Designing a nanobody against a Rummeliibacillus VOC family protein

The target is a VOC family protein from Rummeliibacillus, or possibly one domain of it. The binder is a nanobody of 114 residues, numbered sequentially rather than by an antibody scheme.

Target sequence: MHLLSSVSVLLVSDIELARLFYQTVLSCHEVDGILFRRDCGLAIKLVQAEKIEDVKPNRNLWNVFSYVEDEERLDKLFHEAKAHGALFAYYPKIREIGDEKLKEFAIRDLDGYLIGFGLAIER

Starting nanobody: QVQLVESGGGLVQAEGSLRLSCLVSGDISNVIAMGWYRQAPGKQREFVARILLRGSIRYADSVRGRFTISKDNSKKTLYLQMGSLQPEDTAVYYCRLYRSGSYWGQGTQVTVSS

Computed backbone of the complex, before any changes:
């Protein structure tokens, strides 16, 4: 089975500043105009808005949600983002949906985009 | 902790000039950029200008050519030189520091009379 990946496209008010944010706060690296962080599956393409008023992140929903492989990677990502002073929408928490437990946290970028990270964990 | 204190606001005649200052105190490690925003009565806070730590500058279209942003790293101070001021520039001006998130000052009032 072949899995196709996707890239999250974000319309940003200041692409130079946004690129620096993702490179420093989330330790992304850029390849061919795409910002990657492979240990959490993050892939983002930034597009410069012609008008700042066109930048409209979702109100209370993730604009991007990345699943990580295990809890160790989630905790490392959380500690790294915290050390870099990220603005957290919420700290790591356990949510139960049906029979699944999800551990997740989220940060906001400089335009207010909500970037979530998480994984399903065993009981 | 980081604190931002704006100063230099006041009352000025149309076509006049004013220079705002923003003194940054505290830990400025990992600062990405600094900038200015403004909020007129009854309106949303809007972008005015920002300068990256490495010097690249961006202005809002409404102020390009009239305002100049600059910084003095040794004094930890951000400036906004405002020229050719008009009544529509009347607003509370806020300093913003872009670190890994955002920090804001308390604001300084600029009033431009006809």
């Amino acid at each position: 089975m072949h899995l196709l990946s996707s890239v999250s496209v974000l319309l940003v008010s200041d692409i130079e500043l946004a690129r620096l944010f993702y490179q420093t706060v989330l330790s992304c690296h850029e390849v061919d105009g795409i910002l990657f962080r492979r240990d959490c599956g993050l892939a983002i393409k930034l597009v410069q808005a012609e008008k700042i008023e066109d930048v409209k992140p979702n109100r209370n929903l993730w604009n991007v949600f990345s699943y990580v492989e295990d809890e160790e990677r989630l905790d490392k990502l959380f500690h790294e983002a915290k050390a870099h002073g990220a603005l957290f929408a919420y700290y790591p928490k356990i949510r139960e949906i049906g029979d699944e437990k999800l551990k997740e946290f989220a940060i906001r970028d400089l335009d207010g985009y909500l970037i979530g990270f998480g994984l399903a964990i065993e009981r | 902790q980081v604190q931002l204190v704006e100063s230099g606001g006041g009352l000025v005649q149309a076509e006049g000039s004013l220079r705002l200052s923003c003194l940054v105190s505290g830990d400025i490690s990992n600062v990405i950029a600094m900038g200015w925003y403004r909020q007129a009565p009854g309106k949303q806070r809007e972008f005015v200008a920002r300068i990256l730590l490495r010097g690249s500058i961006r202005y809002a279209d409404s102020v390009r050519g009239r305002f100049t942003i600059s910084k003095d790293n040794s004094k930890k101070t951000l400036y906004l030189q405002m020229g050719s001021l008009q009544p529509e520039d009347t607003a509370v001006y806020y300093c913003r520091l872009y670190r890994s998130g955002s920090y804001w000052g308390q604001g300084t009032q600029v009033t431009v009379s006809s």

The site on the target includes a helical stretch with E16, L17, L20, F21, T24 and V25, preceded by loop residues S13 and D14. It also takes in helical A83 and H84, the loop from G85 to L87, loop residue L110, and strand residues Q48 and R108.

All structures and binding changes here are computed by a model, and none is measured. Each trial alters the best design so far, called the parent. The first parent is the starting nanobody, which the model cannot place on the target with confidence.

Adding S100G to the binder should make binding much tighter. The nanobody now has a defined pose, in which the backbone of G100, in CDR3, hydrogen bonds to the backbone of the target's G85. Losing the serine side chain plausibly lets CDR3 bend and approach this target loop more closely. S100G is carried forward.

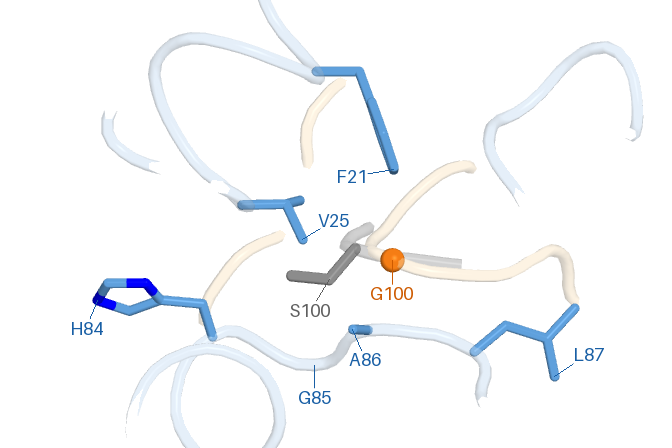
S100G near target H84, G85 and A86, with the old side chain gray, the new one orange and target residues blue, as in all close-ups. Here and below, any dashes link polar atoms that lie close in one sampled model; some don't hold up in repeat predictions, and the text doesn't count them.

Where Y98F/G101R is made in CDR3, the binder's predicted affinity climbs. F98 rests against the target's L17 and L110, as the tyrosine did. G101 only grazed the target, whereas R101 lies against its L87, a contact that suits arginine's long aliphatic stem. The G100 hydrogen bond moves to the target's H84, and binder L52 gains contact with target E16, while binder N30 and R58 lose hydrogen bonds to target A83 and Q48. Neither substitution can take the credit alone, and both join the parent.

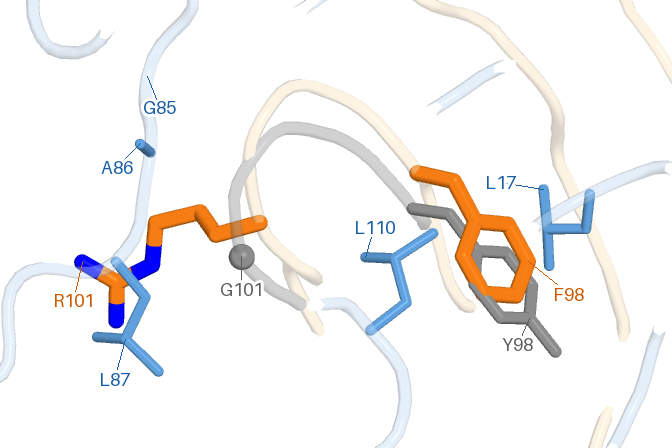
Y98F and G101R with target L17, L87 and L110.

With R58K/G100A, the binder is predicted to grip the target far worse. In the parent, R58 of CDR2 forms a salt bridge with the target's D14 and a hydrogen bond to its S13 backbone, while G100 bonds to its H84 backbone. The variant has no reliable pose, so we cannot see which change matters. The parent stays.

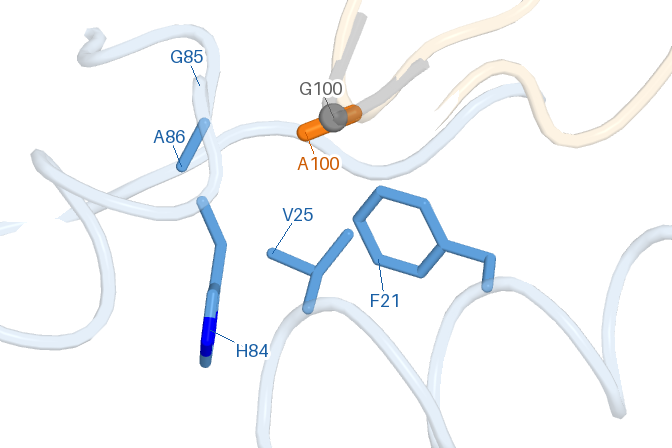
G100A with target F21, V25, H84, G85 and A86.

With F98Y/G100A applied, predicted binding to the target is greatly reduced. The model again cannot place the binder, leaving no view of what becomes of the contacts with target L17, L110 and H84. Suspicion falls on G100A, which this trial shares with the previous one. In this parent, an added methyl group may hinder the close approach of the backbones. Neither substitution is kept.

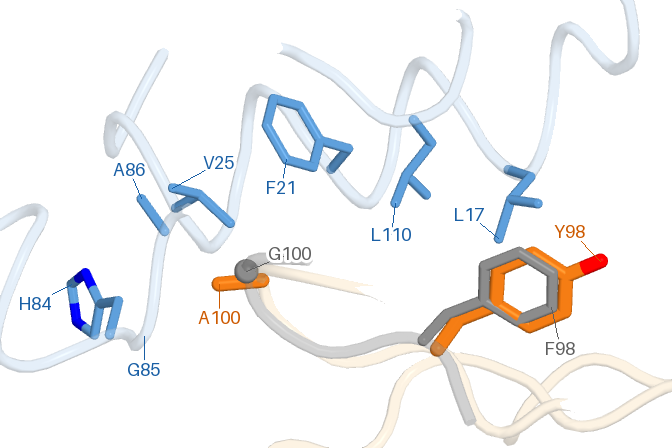
F98Y and G100A with target L17, L110 and the region around H84.

Of the two, the parent and the R58K/F98Y variant, neither is predicted to be the better binder. Y98 keeps the contacts with target L17 and L110. K58 only brushes the target's S13, D14 and Q48, without the salt bridge, and binder L52 loses contact with target E16 and L20. Since these substitutions are tolerated together, G100A is the likelier cause of the two preceding losses. The parent is retained.

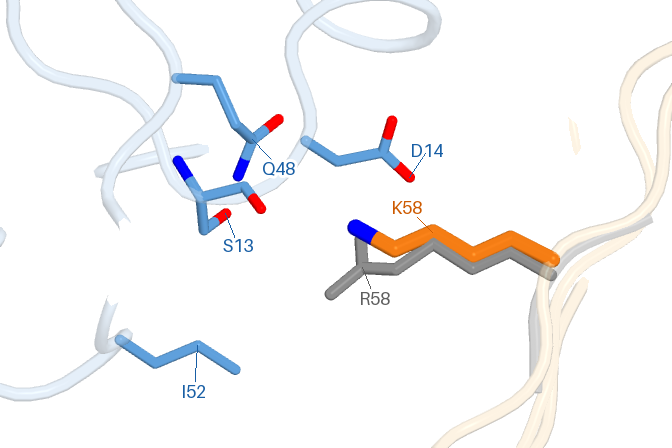
R58K with target S13, D14, Q48 and I52.

Adding N30L/R99L to the binder should make binding weaker. In CDR1, L30 sits against the target's H84 much as the asparagine did. In CDR3, R99 donated a hydrogen bond to the backbone of target A83, which a leucine side chain cannot do, and L99 makes only glancing contacts. Binder L52 also parts from target E16. The missing hydrogen bond may contribute, though the pairing leaves the cause open. Both substitutions are dropped.

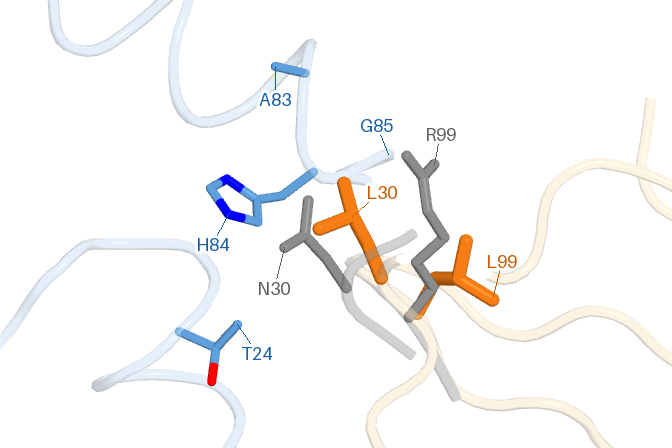
N30L and R99L with target T24, A83, H84 and G85.

Where A33V is made, the binder's computed affinity falls steeply. A33, in CDR1, lightly touches the target's L17, and with valine there the model finds no dependable pose. A light contact need not mean spare room. The branched side chain may crowd target L17 or the neighboring binder residues that surround it. Alanine stays.

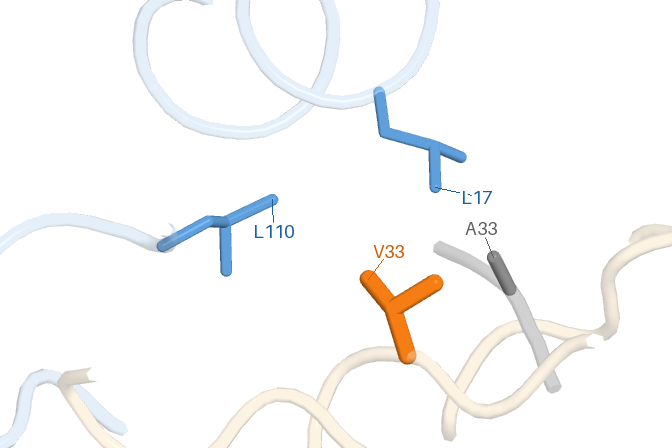
A33V with target L17 and L110.

With L52F/S102L, the binder is expected to grip the target much less well. L52, in CDR2, lies across the target's E16, L17 and L20, but F52 no longer contacts L17. In CDR3, L102 presses on target L110, which the serine hardly reached. Other contacts appear, including a salt bridge from binder R58 to target E16. However, binder I32 loses target L17 and F21, and binder S56 loses its hydrogen bond to target E16. The larger side chains may disturb the fit along the helix by more than the new contacts repay. The parent stands.

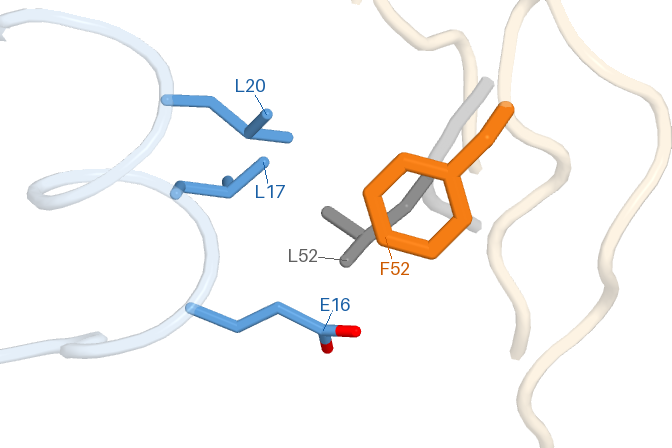
L52F with target E16, L17 and L20.

With L52T/Y103S applied, modelled binding is sharply reduced, and no trustworthy pose remains. Threonine is shorter and more polar than leucine, and probably covers the target's L17 and L20 less well. Y103, in CDR3, has no consistent target contact, but it could support the loop, so position 52 cannot take all the blame. Neither change is kept.

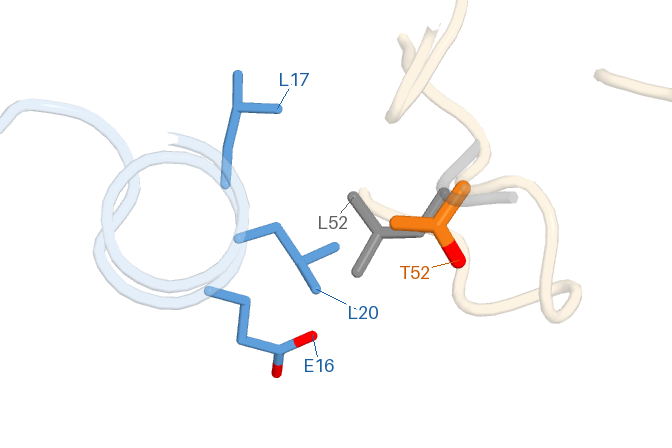
L52T with target E16, L17 and L20, the variant laid onto the parent's pose.

Of the two, the parent and the R58V variant, the better predicted binder is the parent. Valine makes no lasting contact with the target, giving up arginine's interactions with S13 and D14. Binder L52 also loses target E16 and L20, but that happened without penalty in the variant containing K58. The comparison suggests that a long, positively charged side chain near the acidic D14 helps even without a steady salt bridge. R58 stays.

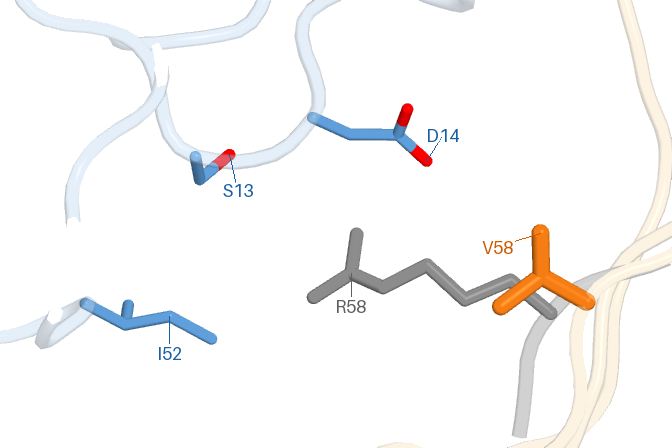
R58V with target S13, D14 and I52.

Adding R50N/R58N to the binder should make binding far weaker. In the parent, R50 of CDR2 forms salt bridges with the target's D14 and E16, and R58 also pairs with D14. The variant cannot be placed with confidence. Asparagine is shorter and uncharged, so the likely explanation is that this acidic patch has lost its positive partners. Both arginines remain.

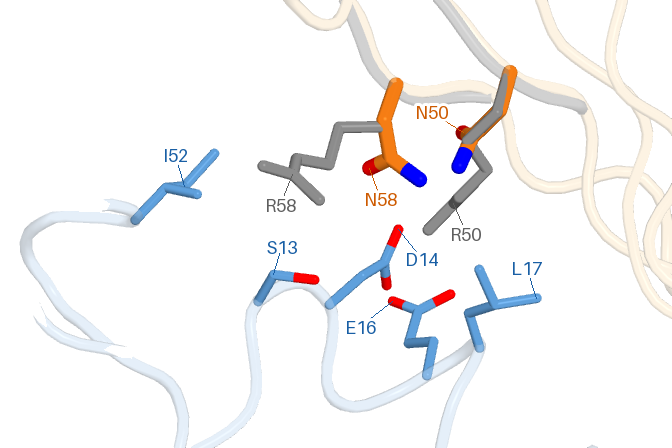
R50N and R58N with target S13, D14, E16 and L17, the variant laid onto the parent's pose.

Where I32L is made, the binder's predicted affinity rises. I32, in CDR1, contacts L17, L20, F21 and T24 along the target helix, and L32 keeps all of these except L17. The contacts alone do not explain the gain. Leucine has the same size as isoleucine but branches farther from the backbone, which may let it settle more comfortably on this hydrophobic surface. I32L joins the parent.

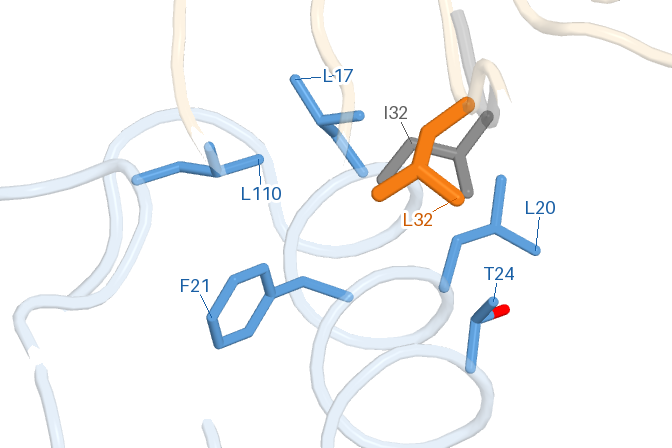
I32L with target L17, L20, F21 and T24.

With R99K/G100A, the binder is predicted to grip the target about as well as before. K99 lacks arginine's hydrogen bond to the target's A83 and only skims its F21 and L110. A100 trades the backbone bond to target H84 for packing against V25, H84, G85 and A86. Binder N30 loses contact with target H84, and binder R101 loses the backbone hydrogen bond it makes to target G85 in this parent. The new packing may offset these losses. Alanine at 100 is therefore tolerated in some settings, perhaps owing here to K99 or L32. The parent is unchanged.

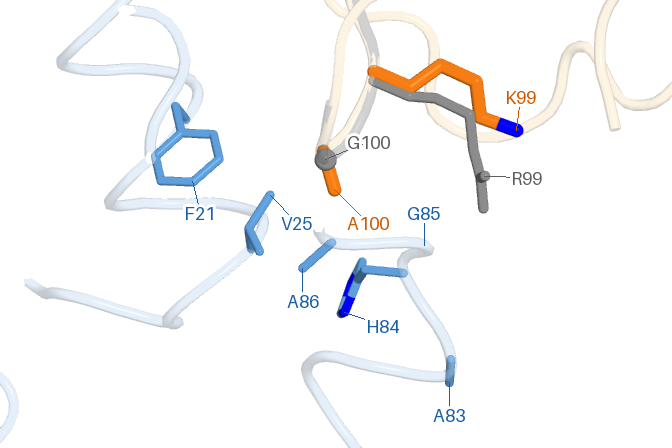
R99K and G100A with target F21, V25 and A83 through A86.

With L32A/R99Y applied, computed binding is greatly reduced, and the pose becomes uncertain. Alanine is too short to cover the target's L20, F21 and T24 as leucine does, and tyrosine is unlikely to reproduce arginine's bond to the target's A83 backbone. Either change could be responsible, and neither is kept.

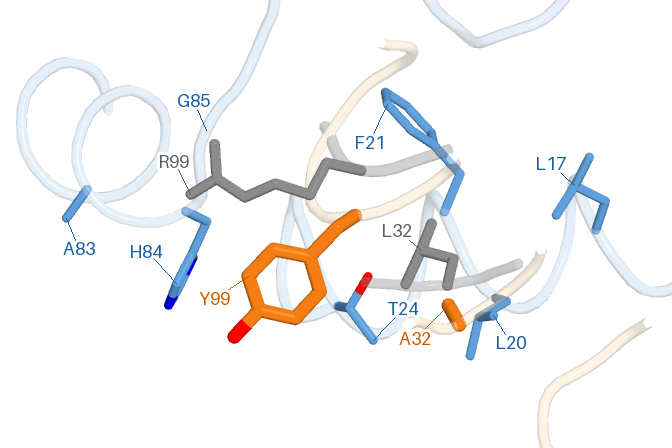
L32A and R99Y with target L20, F21, T24, A83 and H84.

Of the two, the parent and the R50T/S56T variant, the parent is by far the better predicted binder. The variant has no convincing pose. T50 cannot supply the salt bridges to target D14 and E16. T56, in CDR2, retains the hydroxyl that serine uses to bond to target E16, but adds a methyl group. Lost charge is the more obvious explanation, although crowding at 56 is also possible. The parent stays.

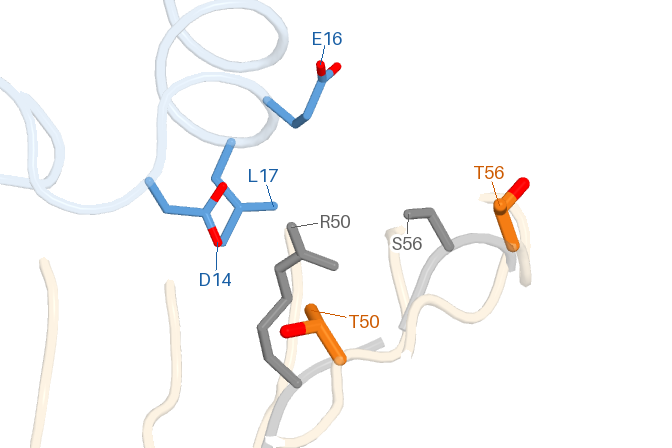
R50T and S56T with target D14, E16 and L17.

Adding S56F/R99L to the binder should make binding much weaker. F56 gives up the hydrogen bond to target E16 and finds no stable contact, while L99 gives up the bond to target A83 and only grazes H84 and G85. The whole pose shifts. Binder framework residues Y37 and Q44 now reach target D14 and I52, respectively, but binder L32 leaves target L20 and F21, and binder N30 leaves target H84. These framework contacts seem a poor exchange for the original fit, and the variant is set aside.

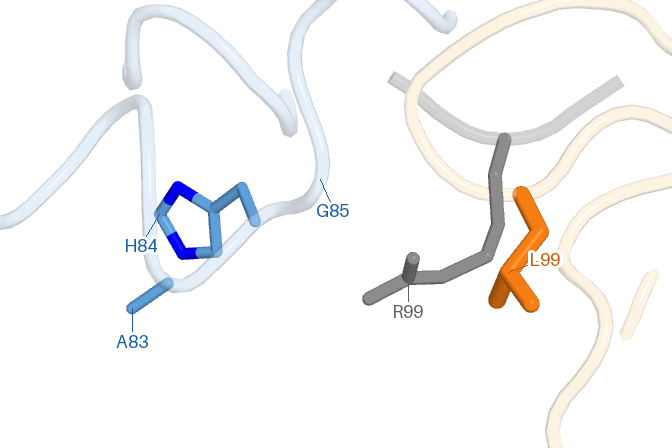
R99L with target A83, H84 and G85.

Where R58K is made alone, the binder's predicted affinity is preserved. Lysine again only brushes the target's S13, D14 and Q48, in place of arginine's hydrogen bond and salt bridge. This supports the inference that length and positive charge matter more here than those particular bonds. With no gain, the parent keeps R58.

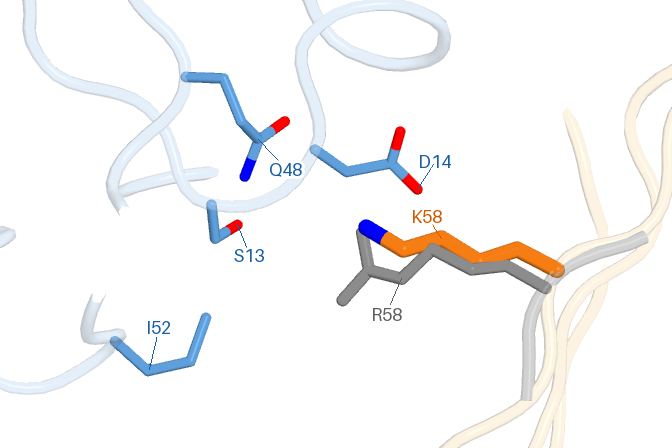
R58K with target S13, D14, Q48 and I52.

With L53N/F98W, the binder is predicted to grip the target better. L53, in CDR2, had no regular target contact, and N53 just touches the target's L20. W98 rests against target L17 and L110 as phenylalanine did. Its larger ring may cover these leucines more fully, while asparagine may suit a position that is mostly clear of the target. The two effects cannot be separated, and both substitutions are carried forward.

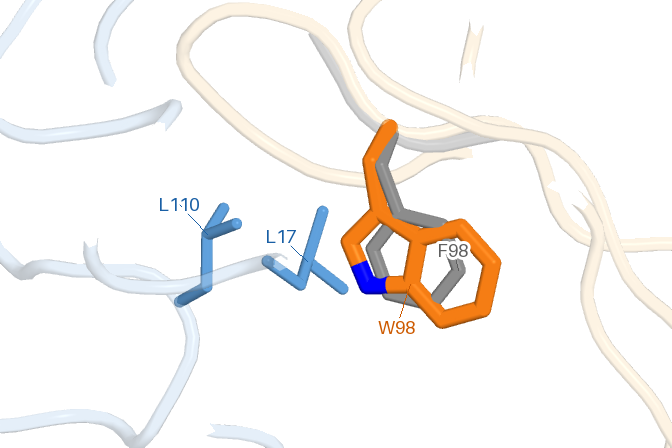
F98W with target L17 and L110.

This variant is the best design overall. It differs from the start by I32L/L53N/Y98W/S100G/G101R, has a confidently modelled interface, and is predicted to bind far better.

Final nanobody: QVQLVESGGGLVQAEGSLRLSCLVSGDISNVLAMGWYRQAPGKQREFVARILNRGSIRYADSVRGRFTISKDNSKKTLYLQMGSLQPEDTAVYYCRLWRGRSYWGQGTQVTVSS

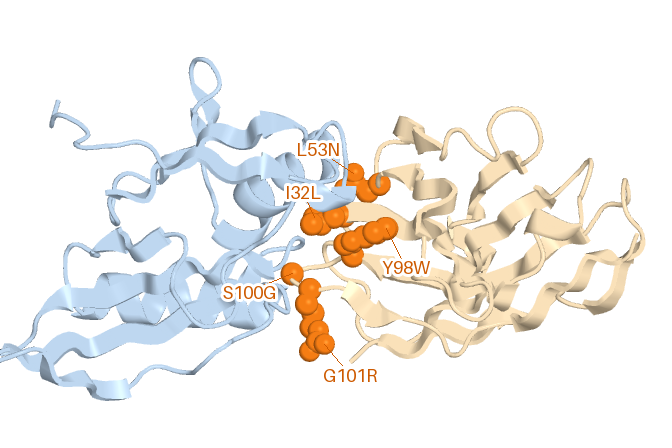
The whole final complex, with the target pale blue, the binder pale orange and the side chains that differ from the start as orange spheres.

On the target's hydrophobic surface, the predictions favor side chains of well-matched shape. These are leucine at binder position 32 against target L20, F21 and T24, leucine at 52 against target E16 and L17, and an aromatic ring at 98 against target L17 and L110. The best design has tryptophan at 98, together with asparagine at 53. Position 33 is better left as alanine than enlarged to valine.

At the target's acidic D14 and E16, the predictions favor arginine at binder position 50, arginine or lysine at 58, and serine at 56 for its hydrogen bond to E16. Along the target's A83 to L87, they favor a CDR3 that bonds to the backbone, with R99 reaching A83, G100 pairing with H84, and R101 pairing with G85 while lying against L87. Binder N30 adds contact with target H84.

The changes to avoid, on these predictions, are removing positive charge at 50 or 58, enlarging 33 or 56, shrinking 32, replacing L52 with phenylalanine or threonine, and putting leucine or tyrosine at 99. Of these, only A33V and R58V are tested alone, so the rest are less certain. At 100, glycine is the safest choice, since serine fares poorly and alanine is tolerated in only one of the settings tried.